Tuning a minibinder against a Hydrogenedentes cyclase family protein

The target is a cyclase family protein from a Hydrogenedentes bacterium, possibly just one domain of it. Its site combines a helical face, where hydrophobic side chains lie among charged ones, with a neighbouring aromatic loop.

Target sequence: MFAIDLSRYDLVDLSMPVVPNQLTEGRPFEVKEGRLGDGTLKYDIVNTHTHVGTHIESPVHFYFRGNTCTDYPLDHFMGRAALVTTAIPESAQRVTLDHIRPQLEPKRGQFEILYVRNDTARRPLFIDLDCVRYFAEFNLKLFIFEHTINFGDTSLEAGRIFHDLLLSRDTLLVEFPQNGAALTKPDFYVFAVPLRIQGIDSSGCRLFAVVER

Starting 70-residue minibinder: SMKEEAEKIVEFVEEEDLIDRLANLAHGIVMDAVNEGEGEEAKAAIDYFEDRYPDNEELQEKLKELRKEL

The helical face includes the target's L129, R133, E157, R160, I161 and D164, while the loop carries Y63, F64 and R65. Nothing here is measured: structures and binding outcomes alike are a model's predictions. Each round makes swaps in the best design so far and is compared with it.

1. Round one is V34->I, in binder helix 2, where the valine has no steady contact with the target. The variant scores below the start and is dropped. The model cannot place it reliably on the target, and the contacts don't explain why one extra carbon matters.

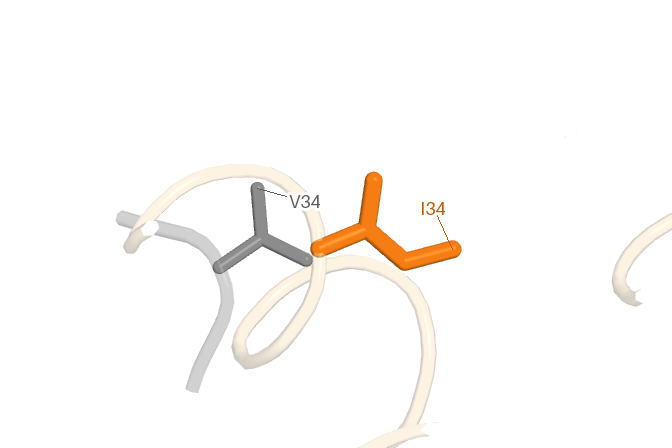
V34->I, with no target residue near enough to draw; close-ups show old side chains in gray, new ones in orange and target residues in blue. Only one of the repeated predictions is pictured each time, with dashes for its possible hydrogen bonds; some don't hold up in repeat predictions, and the text doesn't count them.

2. Next is F12->I/L18->A. The binder's F12, in helix 1, lies against target L129, E157, A158 and I161, while its L18, in helix 2, meets R133 and I161. The pair underperforms in silico and is discarded. No dependable binding mode emerges. Shrinking both side chains may leave too little hydrophobic cover over I161, though the blame can't be divided.

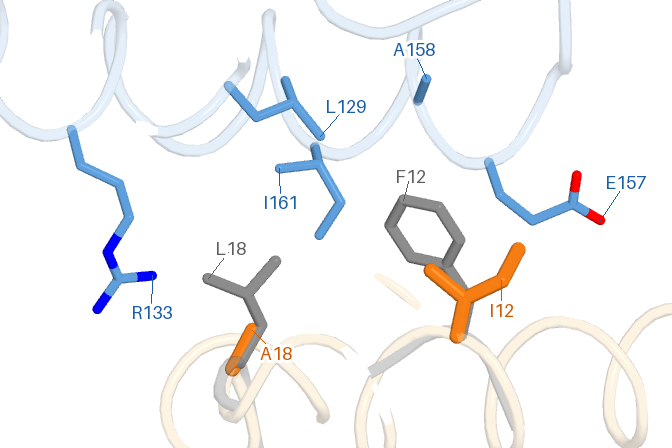
F12->I/L18->A overlaid on the earlier design's pose, beside target L129, R133, E157, A158 and I161.

3. E16->N/M31->A changes a helix 1 glutamate with no lasting target contact and a helix 2 methionine that rests on target F64. This is a far better predicted binder, and both swaps carry forward. N16 makes no steady contact either, but A31 still touches F64, and the binder's V34 and L66 now join it. A smaller residue plausibly lets the ring settle between helices 2 and 4, although neither swap is tested alone.

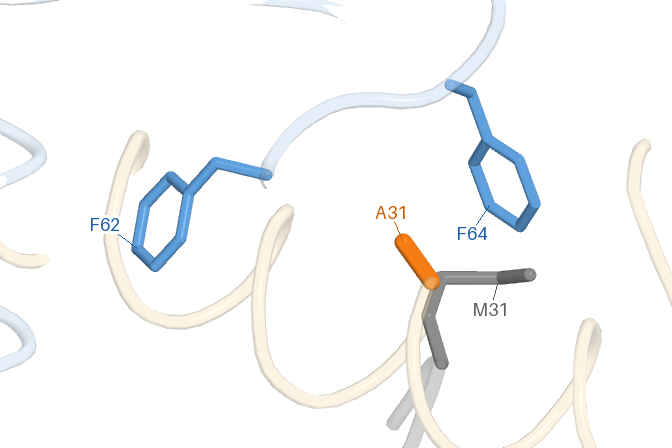
M31->A beside target F62 and F64.

4. F12->V replaces the ring spanning target L129, E157, A158 and I161. Predicted binding is about unchanged, so F12 stays. Valine reaches only E157 and I161. Binder I9 gains contact with I161 as R21 loses it, and L25 picks up D164. Neighbours may be compensating, and the aromatic ring appears dispensable here.

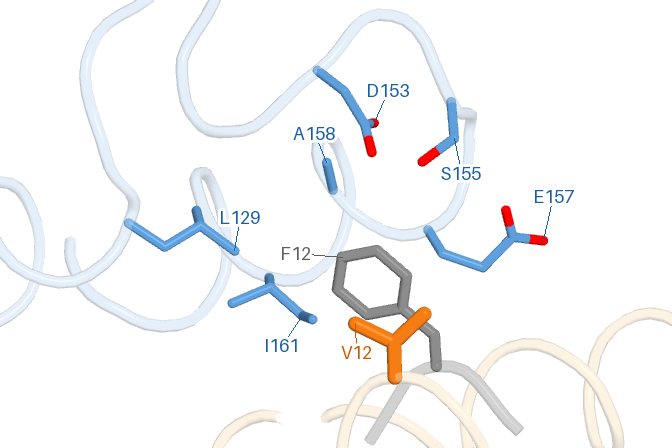
F12->V among target L129, D153, S155, E157, A158 and I161.

5. F12->E/R21->G alters that same ring and a helix 2 arginine, which touches target I161 and L165, forms a salt bridge with D164 and hydrogen-bonds to S168. By the model, the variant is much less likely to bind, and it is rejected. Its placement is uncertain. Glutamate would put negative charge near target E157, while glycine removes all of the arginine's side-chain interactions and tends to loosen helices. Either could be responsible.

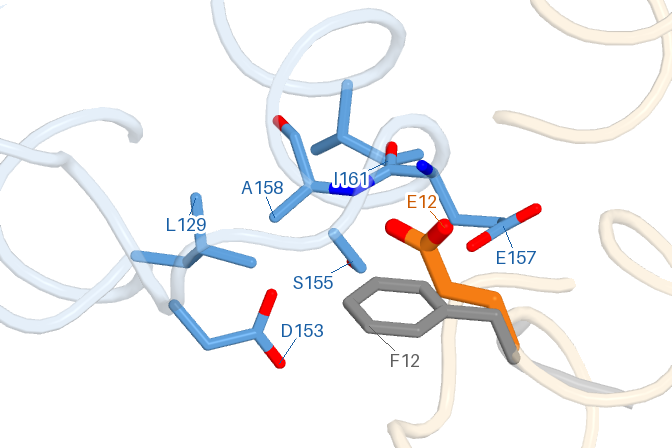
F12->E superimposed on the earlier pose, near target L129, D153, S155, E157, A158 and I161.

6. V30->A trims a helix 2 residue that only grazes target F64. It scores far below the best design so far and is set aside. A30 has no steady target contact. Binder L25 gains D164, but V34 loses F64, and H27 loses both Y63 and its hydrogen bond to the F64 backbone. Valine may therefore work indirectly, holding its neighbours in position against the loop.

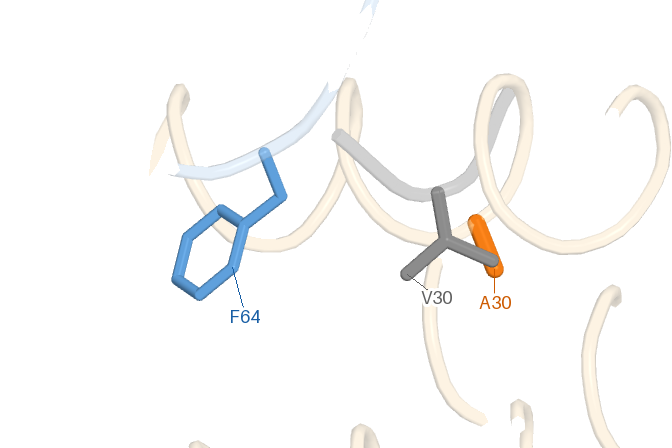
V30->A next to target F64.

7. V34->I is tried again, now that the valine touches target F64. The swap is expected to reduce affinity and is not kept. Isoleucine still meets F64 and binder L25 gains D164, but H27's hydrogen bond to the loop backbone disappears. Given round one, isoleucine's shape may suit this spot in the helix poorly, whether or not it reaches the target.

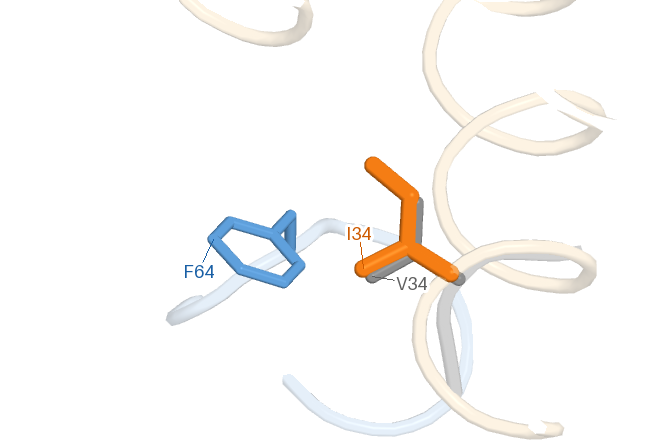
V34->I alongside target F64.

8. V30->I enlarges the valine at the edge of target F64. The result is a much poorer predicted binder, so valine remains. I30 has no steady target contact. Binder N35 gains F64 and L25 trades R160 for D164, while K8 and I9 lose E157. Such distant changes suggest the binder shifts. With both smaller and larger residues faring badly, position 30 seems to need a precise fit.

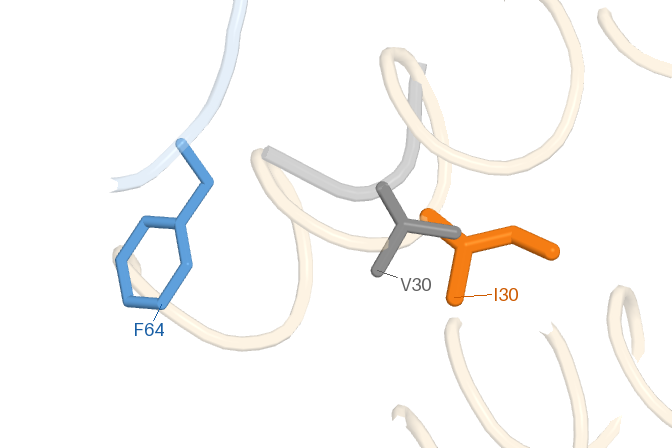
V30->I with target F64.

9. R21->W/A31->L changes the arginine that engages target I161, D164, L165 and S168, plus the alanine against F64. The variant underperforms badly in silico and goes no further. The model finds no convincing arrangement for the complex. Tryptophan cannot form the D164 salt bridge, and leucine may crowd F64, but their effects aren't separated.

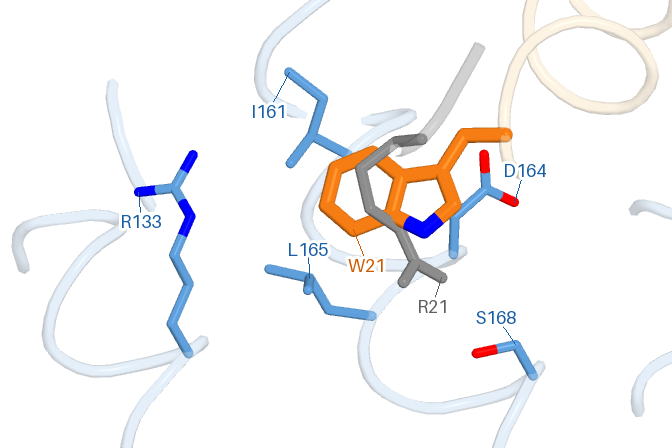
R21->W near target R133, I161, D164, L165 and S168.

10. H27->W/A31->F puts two large aromatics in helix 2. The histidine touches target Y63 and F64 and hydrogen-bonds to the F64 backbone, while the alanine contacts the F64 ring. The pair is expected to reduce affinity sharply and is dropped. Both new rings reach F64, but position 27 loses Y63 and the hydrogen bond. Binder V34 and L66 also lose F64, R21 loses I161, and L25 gains D164. The added bulk probably keeps the loop from seating closely.

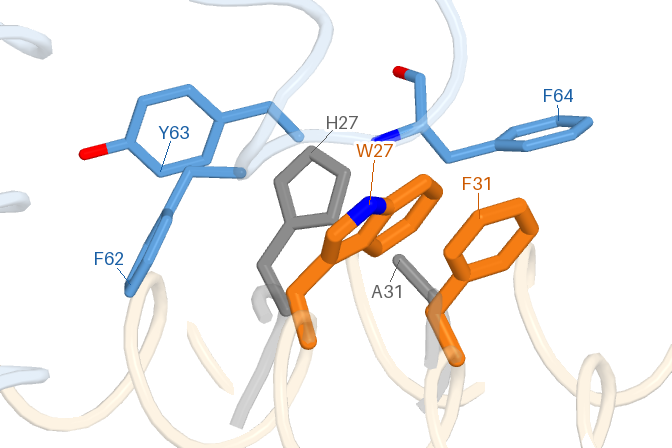
H27->W/A31->F facing target F62, Y63 and F64.

11. V13->N/L18->E concerns two binder residues near target I161: the helix 1 valine brushes it and the leucine sits against it. This design scores far below the best so far and is discarded. It has no trustworthy docked position. Polar and charged groups are likely poor partners for this hydrophobic patch, and the swaps could also disturb the binder's own packing.

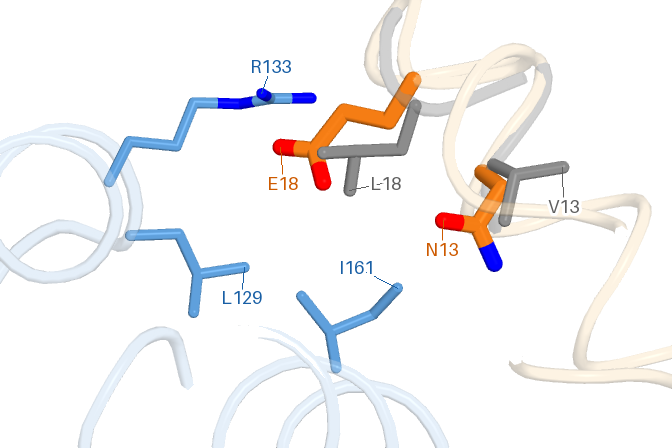
V13->N/L18->E laid over the earlier pose, with target L129, R133 and I161.

12. D20->S/L25->M edits two helix 2 residues. The aspartate forms a salt bridge with target R133, and the leucine lies across R160 and I161. Binding becomes far less likely, by the model, and neither swap is kept. The modelled placement is too doubtful to read contacts from. Serine gives up the charge pairing and methionine is more flexible than leucine, so either might contribute.

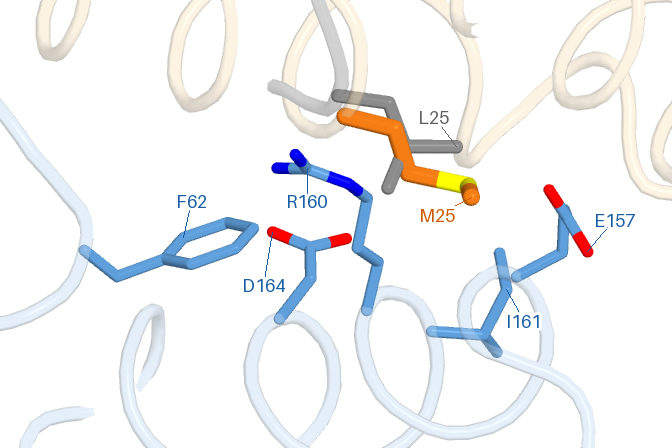
L25->M overlaid on the earlier pose, among target F62, E157, R160, I161 and D164.

13. H27->N replaces the histidine that contacts target Y63 and F64 and hydrogen-bonds to the loop backbone. It outperforms the best design so far in silico and is carried forward. Asparagine keeps the hydrogen bond and the Y63 contact but no longer packs against F64. Binder A31 gains Y63, and target R160 now meets I9 instead of I29. A compact polar group seems to supply the bond while leaving the loop more room, consistent with the tryptophan variant in round ten.

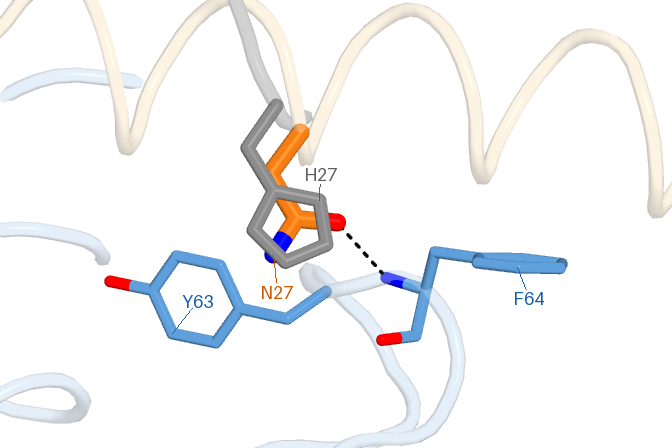
H27->N beside target Y63 and F64.

14. L70->I changes the binder's last residue, which makes no steady target contact. The two designs score about level, and leucine stays. Isoleucine doesn't engage the target either, so a conservative change at this end probably has little to affect.

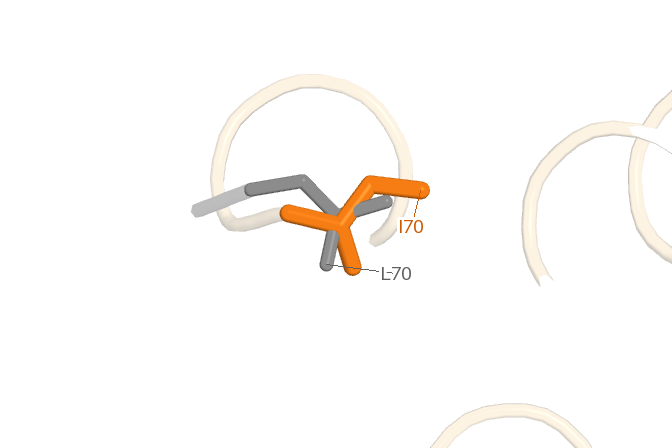
L70->I, with no target residue close enough to show.

15. K8->R/L18->M swaps a helix 1 lysine lying against target E157 and the leucine on I161. Expected affinity is essentially the same, so neither is adopted. R8 adds a salt bridge with E157, and M18 extends to L129 and R133 while keeping I161. Exposed salt bridges often contribute little, and ordering long, flexible side chains has a cost, which may explain why more contact brings no gain.

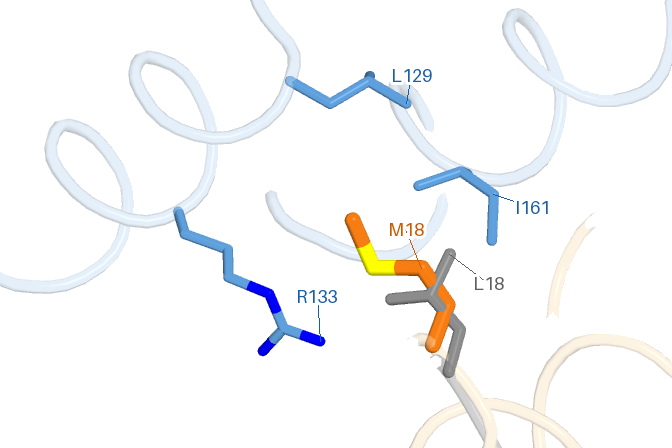
L18->M near target L129, R133 and I161.

16. E5->I replaces the helix 1 glutamate that forms a salt bridge with target R160. The variant is about as good a predicted binder, and E5 is retained. Isoleucine only skims R160. The bridge appears expendable, perhaps because binder D32 also pairs with that arginine.

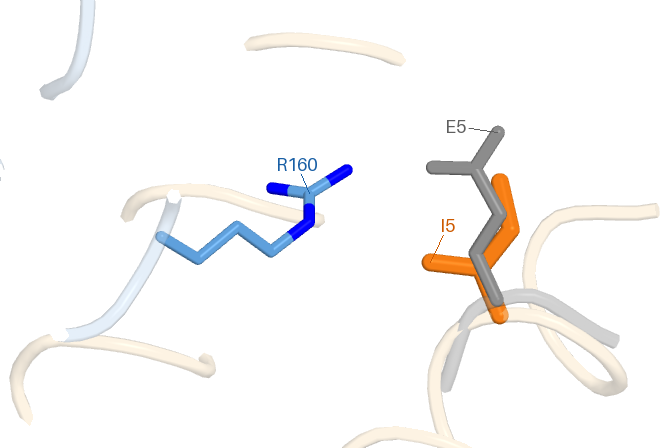
E5->I next to target R160.

17. I9->L/N16->L changes two helix 1 residues: the isoleucine touches target E157 and R160, and the asparagine has no regular target partner. The pair scores below the best design so far and is dropped. L9 keeps both contacts, and L16's backbone hydrogen-bonds to R133. Elsewhere, binder L18 gains R133, L25 gains D164 and I29 gains R160, but F12 loses L129, R21 loses L165 and L66 loses F64. Those lost hydrophobic contacts may outweigh the gains, though the cause is unclear.

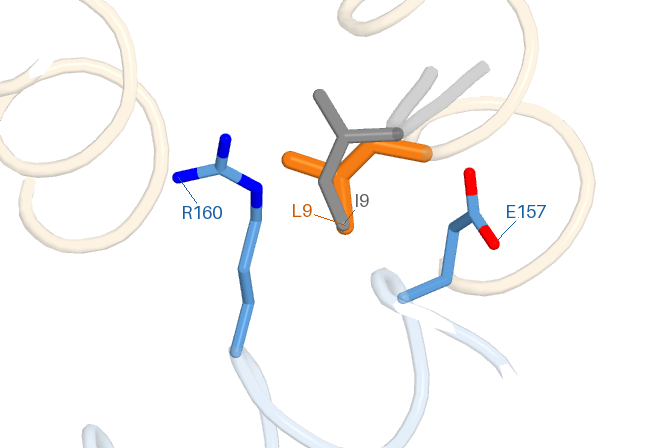
I9->L against target E157 and R160.

18. L18->F/V34->L enlarges two helix 2 residues, the leucine on target I161 and the valine on F64. The pair is expected to enhance affinity and is kept. F18 covers L129, R133 and I161, while L34 maintains the F64 contact. Binder D17 adds a backbone hydrogen bond to R133, and I29 regains R160. A rigid ring may fill this patch better than methionine, which reached the same residues. Leucine, which branches farther from the backbone, may suit the helix better than isoleucine. Neither swap can take the credit alone.

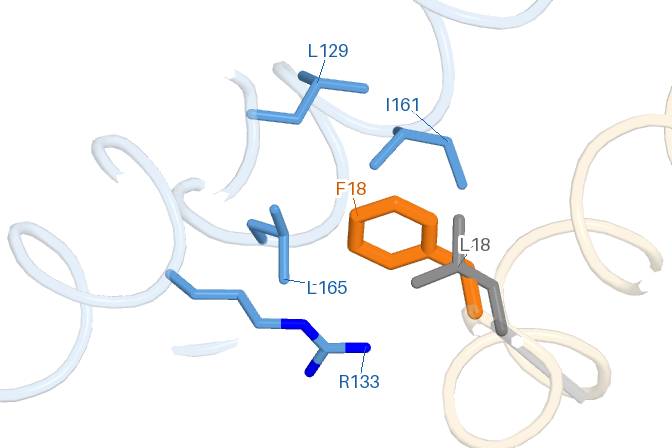
L18->F among target L129, R133, I161 and L165.

The best design overall is the one from round eighteen, carrying E16->N/L18->F/H27->N/M31->A/V34->L. It is a far better predicted binder than the start, and the model is confident in its interface.

Final sequence: SMKEEAEKIVEFVEENDFIDRLANLANGIVADALNEGEGEEAKAAIDYFEDRYPDNEELQEKLKELRKEL

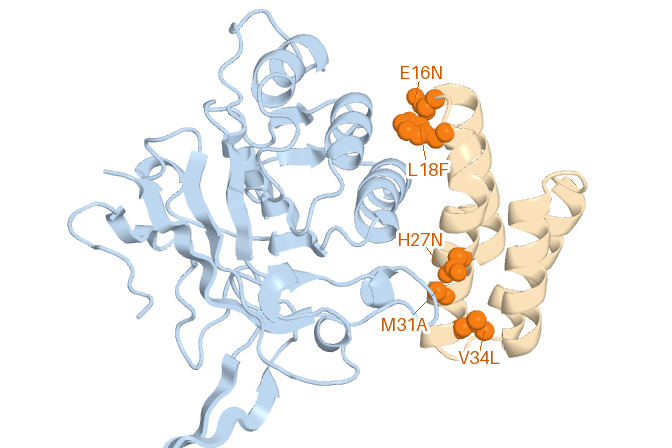
The whole final complex, with the target pale blue, the binder pale orange and side chains that differ from the start as orange spheres.

On the target's helical face, the predictions favor hydrophobic cover around I161 from binder positions 12, 18 and 25. Phenylalanine or valine serves at 12, and the best design has phenylalanine at 18 and leucine at 25. Around them, binder R21 pairs with target D164 and binder D20 with target R133. Both look worth keeping, although they were only changed alongside other swaps. Salt bridges from binder positions 5 and 8 seem to matter little.

At the target's Y63 and F64, the predictions favor leaving room: a small hydrogen-bonding asparagine at binder position 27, alanine at 31 and valine at 30, with L34 and L66 closing around the F64 ring. They argue against resizing position 30, isoleucine at 34, and combinations that put bulk at 27 and 31 or polar groups on the hydrophobic patch around I161.